# Side-chain choices in a nanobody against RecR

The target was the bacterial recombination protein RecR.

Target sequence: MYEGAVQNLIDELGRLPGVGPKSAQRIAFHLLAAETADVHRLVNALVAVKERVRFCAVCGNIAEETQCRICRDPRRDDTVICVVEEPKDVVAIERTREFRGRYHVLGGAISPIEGVGPDDLRVKELMARLSEGRVTEVILATDPNLEGEATATYLARLLKPMGLKVTRLASGLPVGGDLEYADEVTLGRAFEGRRALDF

Starting nanobody: QVQLQESGGGLVQAGGSLRLSCAASGFAVGSYTMGWYRQAPGKEREFVAWIDWSGRAKYADSVKGRFTISRDNAKNTVYLQMNSLKPEDTAVYYCARRRRRYGQYTIYWGQGTQVTVSS

In silico complex, binder last:
Amino acid sequence: MYEGAVQNLIDELGRLPGVGPKSAQRIAFHLLAAETADVHRLVNALVAVKERVRFCAVCGNIAEETQCRICRDPRRDDTVICVVEEPKDVVAIERTREFRGRYHVLGGAISPIEGVGPDDLRVKELMARLSEGRVTEVILATDPNLEGEATATYLARLLKPMGLKVTRLASGLPVGGDLEYADEVTLGRAFEGRRALDF
Amino acid sequence: QVQLQESGGGLVQAGGSLRLSCAASGFAVGSYTMGWYRQAPGKEREFVAWIDWSGRAKYADSVKGRFTISRDNAKNTVYLQMNSLKPEDTAVYYCARRRRRYGQYTIYWGQGTQVTVSS
């Protein structure tokens, strides 16, 4: 049990998600021993995030201006929207370099346990984007878990009457993996998604 | 435009009952977590009850068994039935709509209705 400034730092760090009392103490002592300039860079980054970062008015991704970099990029295919749960999912898909369309970030997923319903999500904003016109395909890229599948099902029911192509990311076996090590759910979905070989 | 209008407050003797109503416009009450908070003079506003979009209810310990939250989606109205009222239930009661995005809650508050429980 520490006192004064050290204890206050430990307490504040312990409020962070995923940071327990021991982790908070370990981080605090790391910072205490660090060079003052390194600590100042951390403090400045925290302040900058709170001062400069907002959510894109169009898609809900992280942005430092009214629109994020992707929404402002005229080279993106404006006929395809990939719907994701959170801004971190945009980063994950962008790293593949396989997607050239635009994104919509919902801000979460339907979760009865968390008390998150459909109107908690940026669904109305999605519908408004789609009514404006050039989009022909919506890719539902929510997580492959209970909440993500519920969210995808809900959205599909809203979107299909609009005459849009509505798709879901395929499930499959990891590249370079062995069948022996794939989990049962992954294998089952890979079987369901099997495709004819062309001859 | 979102609006929340509370009604049904007033003066009641200890042991009595009141039913608060919260008429909503500009959104569907069944699509959100809706709730009641209360604020006694000199105290912080405190949670009383929620009803979530799926119809599940949650109560503060101090009101469990005495208060019941419900809603009527056709009338777009949320209710708080308050039974076995005590003087410590005296407060302004606020209807609230809660939204959670990006892990953060935003609460839209009603104007409040006064409940006074005399001994």

All structures and effects on binding described here were computed rather than measured, and they may be mistaken.

## CDR3 positions 101 and 102

The first candidate, R101Q in the nanobody's CDR3 (numbered sequentially along the chain), came out behind the starting design in the prediction. R101 had hydrogen-bonded to the backbone of RecR D120 and L121, rested against D120 and R122, and formed a salt bridge with E125, though it also brought a positive charge close to R122. Glutamine is shorter and neutral, so it may have given up the salt bridge with little in return. No reliable model of the complex was obtained, and the starting design remained the parent, the best design so far.

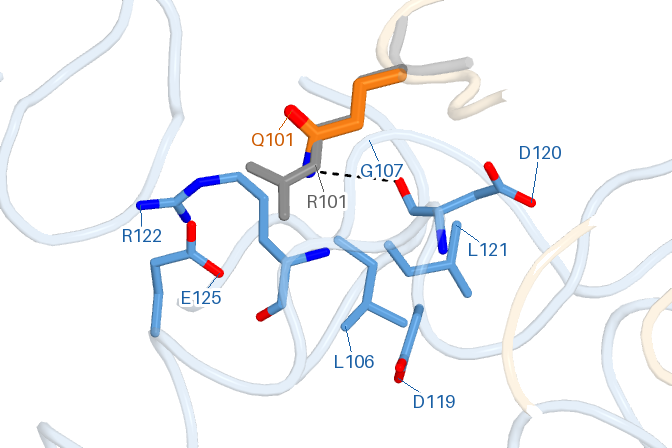
R101Q near RecR D120, L121, R122 and E125, with the old side chain in gray, the new one in orange and target residues in blue. Dashes in these pictures mark polar contacts in a single prediction; the text counts only contacts that most of the models share.

R101I was also expected to reduce affinity. Isoleucine can form none of arginine's side-chain hydrogen bonds, and its branch next to the backbone limits how it fits a surface. Its placement was uncertain, so a poor fit was only a possible explanation.

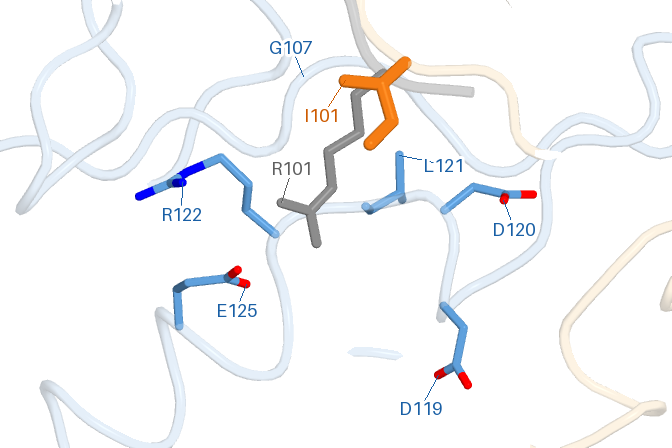
R101I beside RecR G107, D120, L121 and R122.

At the neighbouring position, Y102F fell behind the parent in the prediction. Y102 had lain against RecR F55, P87, G107 and R122, with a main-chain hydrogen bond to G107 and a side-chain hydrogen bond to the backbone of G60. Phenylalanine lacks only the hydroxyl, which suggested that the bond to G60 mattered, although the candidate could not be placed with confidence.

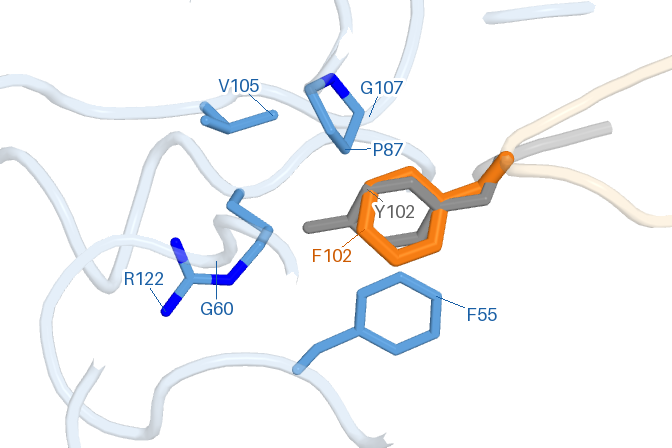
Y102F among RecR F55, G60, P87, G107 and R122.

The prediction put Y102K behind as well, without settling on a binding geometry. A flexible lysine probably could not replace the ring's flat contact with RecR F55 and P87, and its charge might have been unwelcome near R122.

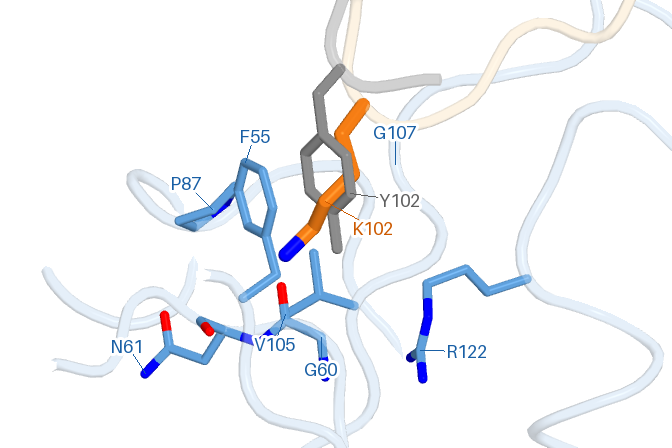
Y102K laid onto the parent's pose, with RecR F55, G60, P87 and R122.

## CDR1 and CDR2 alongside CDR3

T33L/D52T/R101I, which altered all three CDRs, was expected to reduce affinity. In the parent, T33 in CDR1 had hydrogen-bonded to the backbone of RecR G115, while D52 in CDR2 only grazed P112. The candidate's own contacts were unresolved. R101I had been unfavorable alone and might have accounted for the result, so this said little about the other two substitutions.

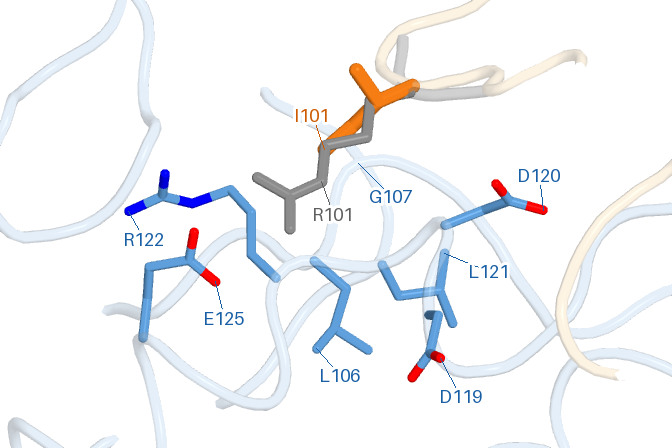
R101I from the combined candidate, near RecR D120, L121, R122 and E125.

S31H/R101Y/Y102M came out behind in the prediction. It replaced the CDR1 serine that hydrogen-bonded to RecR D119, the arginine that paired with E125, and the tyrosine that reached G60. Any of these losses could have contributed, and there was no dependable structure to tell them apart.

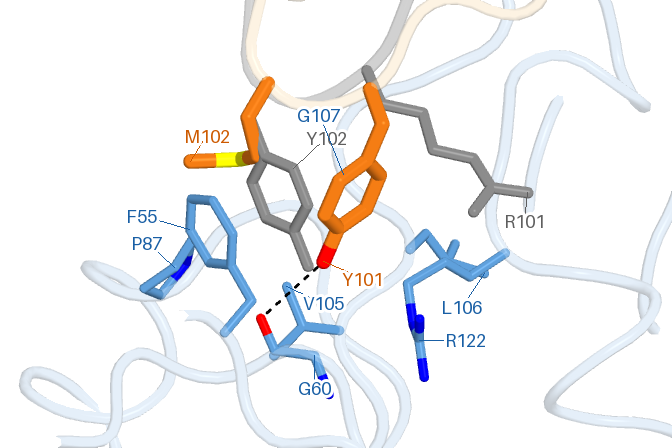
R101Y and Y102M with RecR F55, G60, P87, G107 and R122.

## Aromatic residues facing RecR 110–119

W53F in CDR2 left predicted affinity about unchanged. Tryptophan had covered RecR I110, V116, G117 and P118 and hydrogen-bonded to the backbone of V116. Phenylalanine lost that bond and met the same loop at P112, G115, V116 and G117. The shifted contacts may have offset the loss, suggesting that either ring suited this glycine-rich stretch. The parent kept W53.

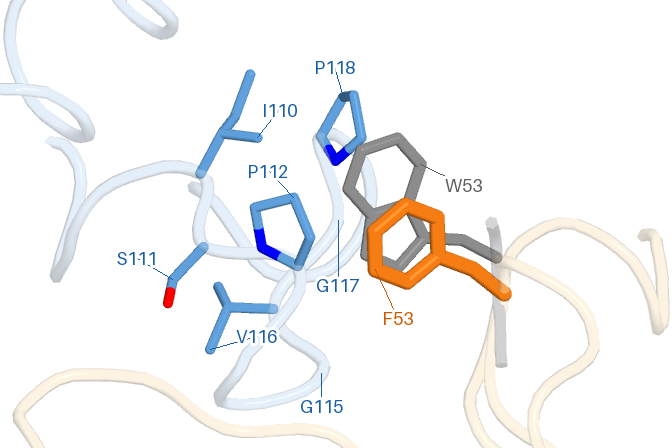
W53F against RecR I110, P112, G115, V116, G117 and P118.

In CDR1, Y32R came out level with the parent in the prediction. Arginine preserved tyrosine's contact with RecR D119 and added a salt bridge to it. Surface ion pairs often yield little because both partners must shed water, which may have applied here. The substitution was not carried forward.

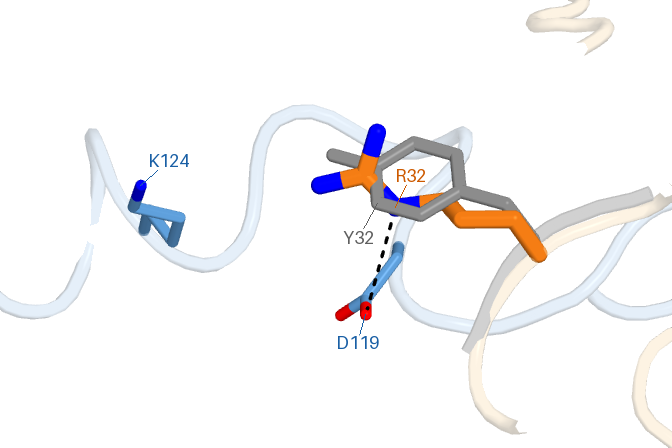
Y32R with RecR D119 and K124.

## Position 101 and the surrounding RecR loops

R101L was expected to enhance affinity, and this candidate became the parent. Leucine gave up arginine's hydrogen bonds and salt bridge, settled against RecR G107 and L121, and removed the like charge beside R122. The nanobody's R99 also gained a hydrogen bond to the backbone of RecR D120. Glutamine and isoleucine had removed the charge too, so relief of repulsion could not be the whole explanation. Leucine, nonpolar and branched farther from the backbone than isoleucine, probably had the more suitable shape.

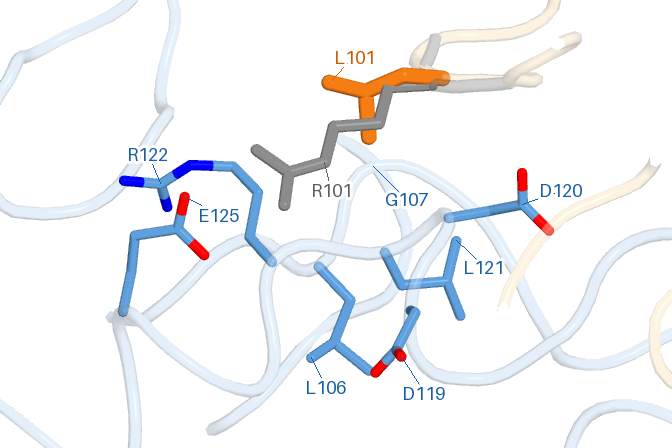
R101L beside RecR G107, D120, L121 and R122.

## CDR2 positions 57 and 52

A57I came out ahead in the prediction and was kept. Neither alanine nor isoleucine made a lasting contact with RecR, so the contacts did not explain the gain.

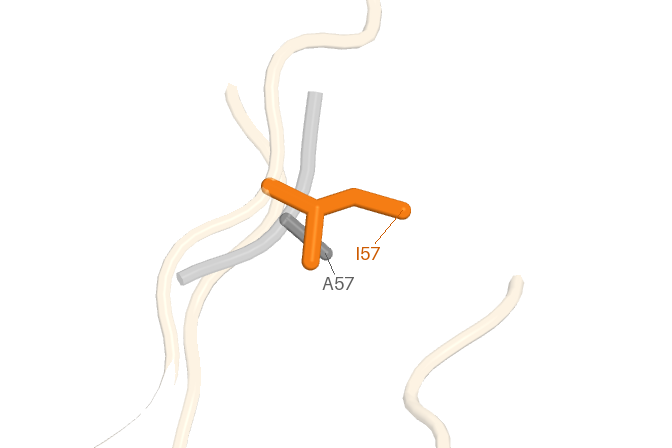
A57I, with no RecR residue near enough to be drawn.

On that new parent, D52T was expected to enhance affinity further and was carried forward. Both side chains touched RecR G115, but the nanobody's W53 now reached P112, and its R98 gained a hydrogen bond to the backbone of E114. A neutral residue may have sat more comfortably than aspartate beside this loop, which carries the acidic E114. D52T had earlier been part of a losing combination, a reminder that a group's outcome need not apply to each member.

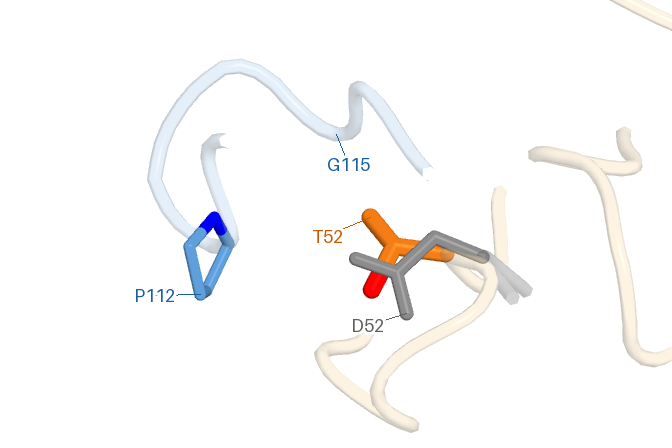
D52T next to RecR P112 and G115.

## Across CDR1 and CDR3

S31E/Y102W/Y105F fell far behind the parent in the prediction. S31 had hydrogen-bonded to RecR D119, Y102 to the backbone of G60, and Y105 in CDR3 to E114. The candidate removed the hydroxyl at each position and yielded no trustworthy arrangement on the target. Glutamate might have repelled D119, and tryptophan might have been too bulky for the tyrosine's site, but the individual effects were not separated.

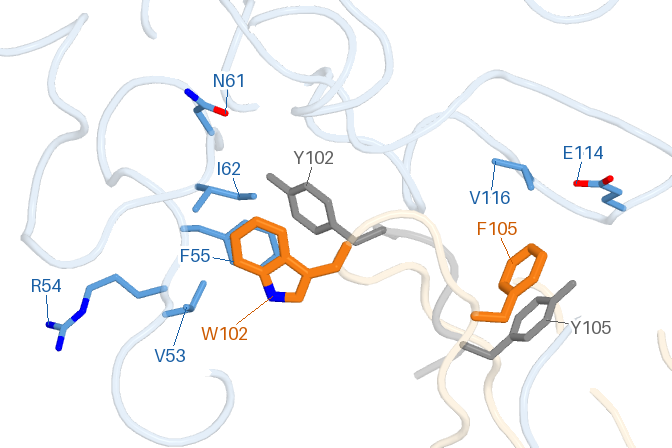
Y102W and Y105F with RecR F55, N61, I62, E114 and V116.

The prediction placed T33L/Y105D/I107W ahead, and all three substitutions entered the parent. L33 lost threonine's hydrogen bond to RecR G115 and only brushed E114 and G115. D105 lost tyrosine's bond to E114, and CDR3 position 107 had no persistent target contact before or after. Meanwhile, the nanobody's R98 gained a hydrogen bond to the backbone of G115. The benefit may therefore have come indirectly through the seating of CDR3, and no single substitution could be credited.

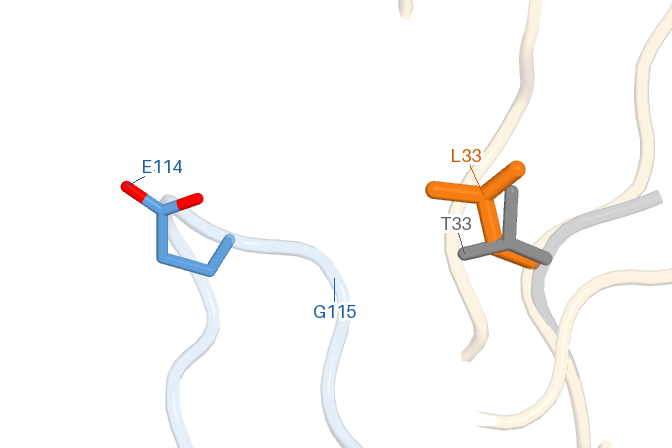
T33L beside RecR E114 and G115.

R99Y/L101F/G103A, all in CDR3, was expected to reduce affinity greatly. In the parent, R99 had leaned on RecR D120 and hydrogen-bonded to its backbone, L101 had fitted against G107 and L121, and G103 had lightly touched G107. A lost hydrogen bond, crowding by the new rings or a stiffer loop were all plausible causes, but the modelled complex was too uncertain to distinguish them.

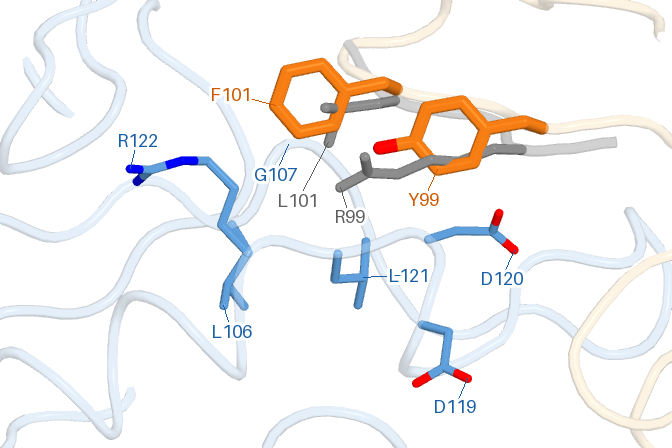
R99Y and L101F near RecR G107, D119, D120 and L121.

L33G came out behind in the prediction, so the parent retained leucine. Glycine lost even the faint contact with RecR E114 and G115. So small a contact offered only a partial explanation, and glycine may also have loosened CDR1.

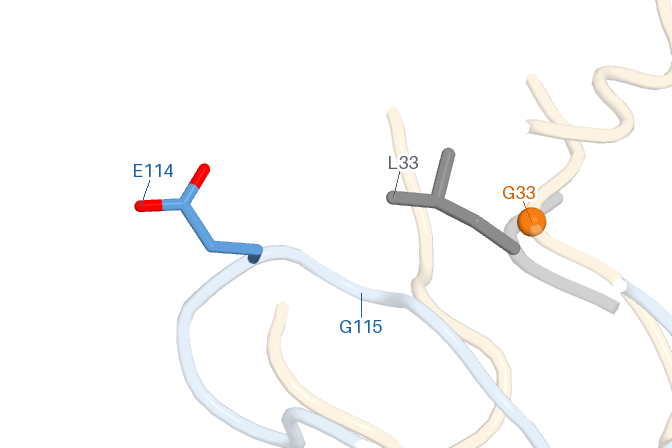
L33G with RecR E114 and G115.

## The interface as a whole

The best design carried T33L/D52T/A57I/R101L/Y105D/I107W. It came out far ahead of the starting nanobody in the prediction, with a confidently modelled interface.

Final sequence: QVQLQESGGGLVQAGGSLRLSCAASGFAVGSYLMGWYRQAPGKEREFVAWITWSGRIKYADSVKGRFTISRDNAKNTVYLQMNSLKPEDTAVYYCARRRRLYGQDTWYWGQGTQVTVSS

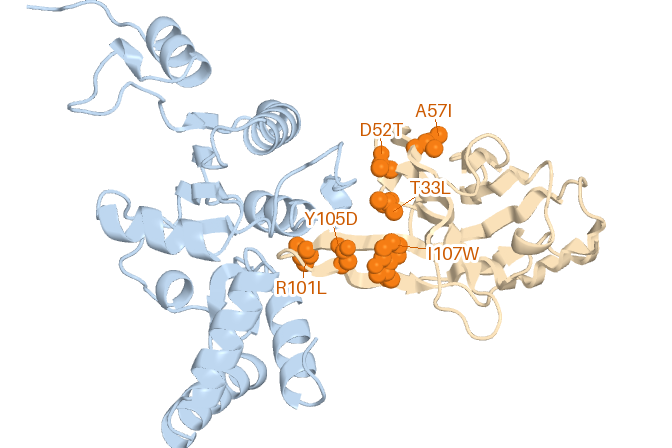
The whole final complex, with RecR in pale blue, the nanobody in pale orange and side chains that differ from the start as orange spheres.

In CDR3, the predictions favored tyrosine at 102, with its ring against RecR F55 and P87 and its hydroxyl at G60, and leucine at 101 against G107 and L121. Arginines at 98–100 supplied hydrogen bonds to RecR E114, G115 and D120 and a salt bridge with E114, although none was varied alone.

In CDR2, they favored neutral threonine over aspartate at 52 and accepted either tryptophan or phenylalanine at 53 against the RecR loop around V116, while the nanobody's R56 lay on P112 and I113. In CDR1, a small hydrogen-bonding serine at 31 and either tyrosine or arginine at 32 met RecR D119. Isoleucine was preferred to alanine at 57, and leucine to glycine at 33, despite little or no direct contact.

The predictions argued against replacing Y102, against glutamine or isoleucine at 101, and against the combinations that put an aromatic ring at 101. There, the favored side chain appeared to be nonpolar and shaped like leucine, as hydrophobicity alone was not enough.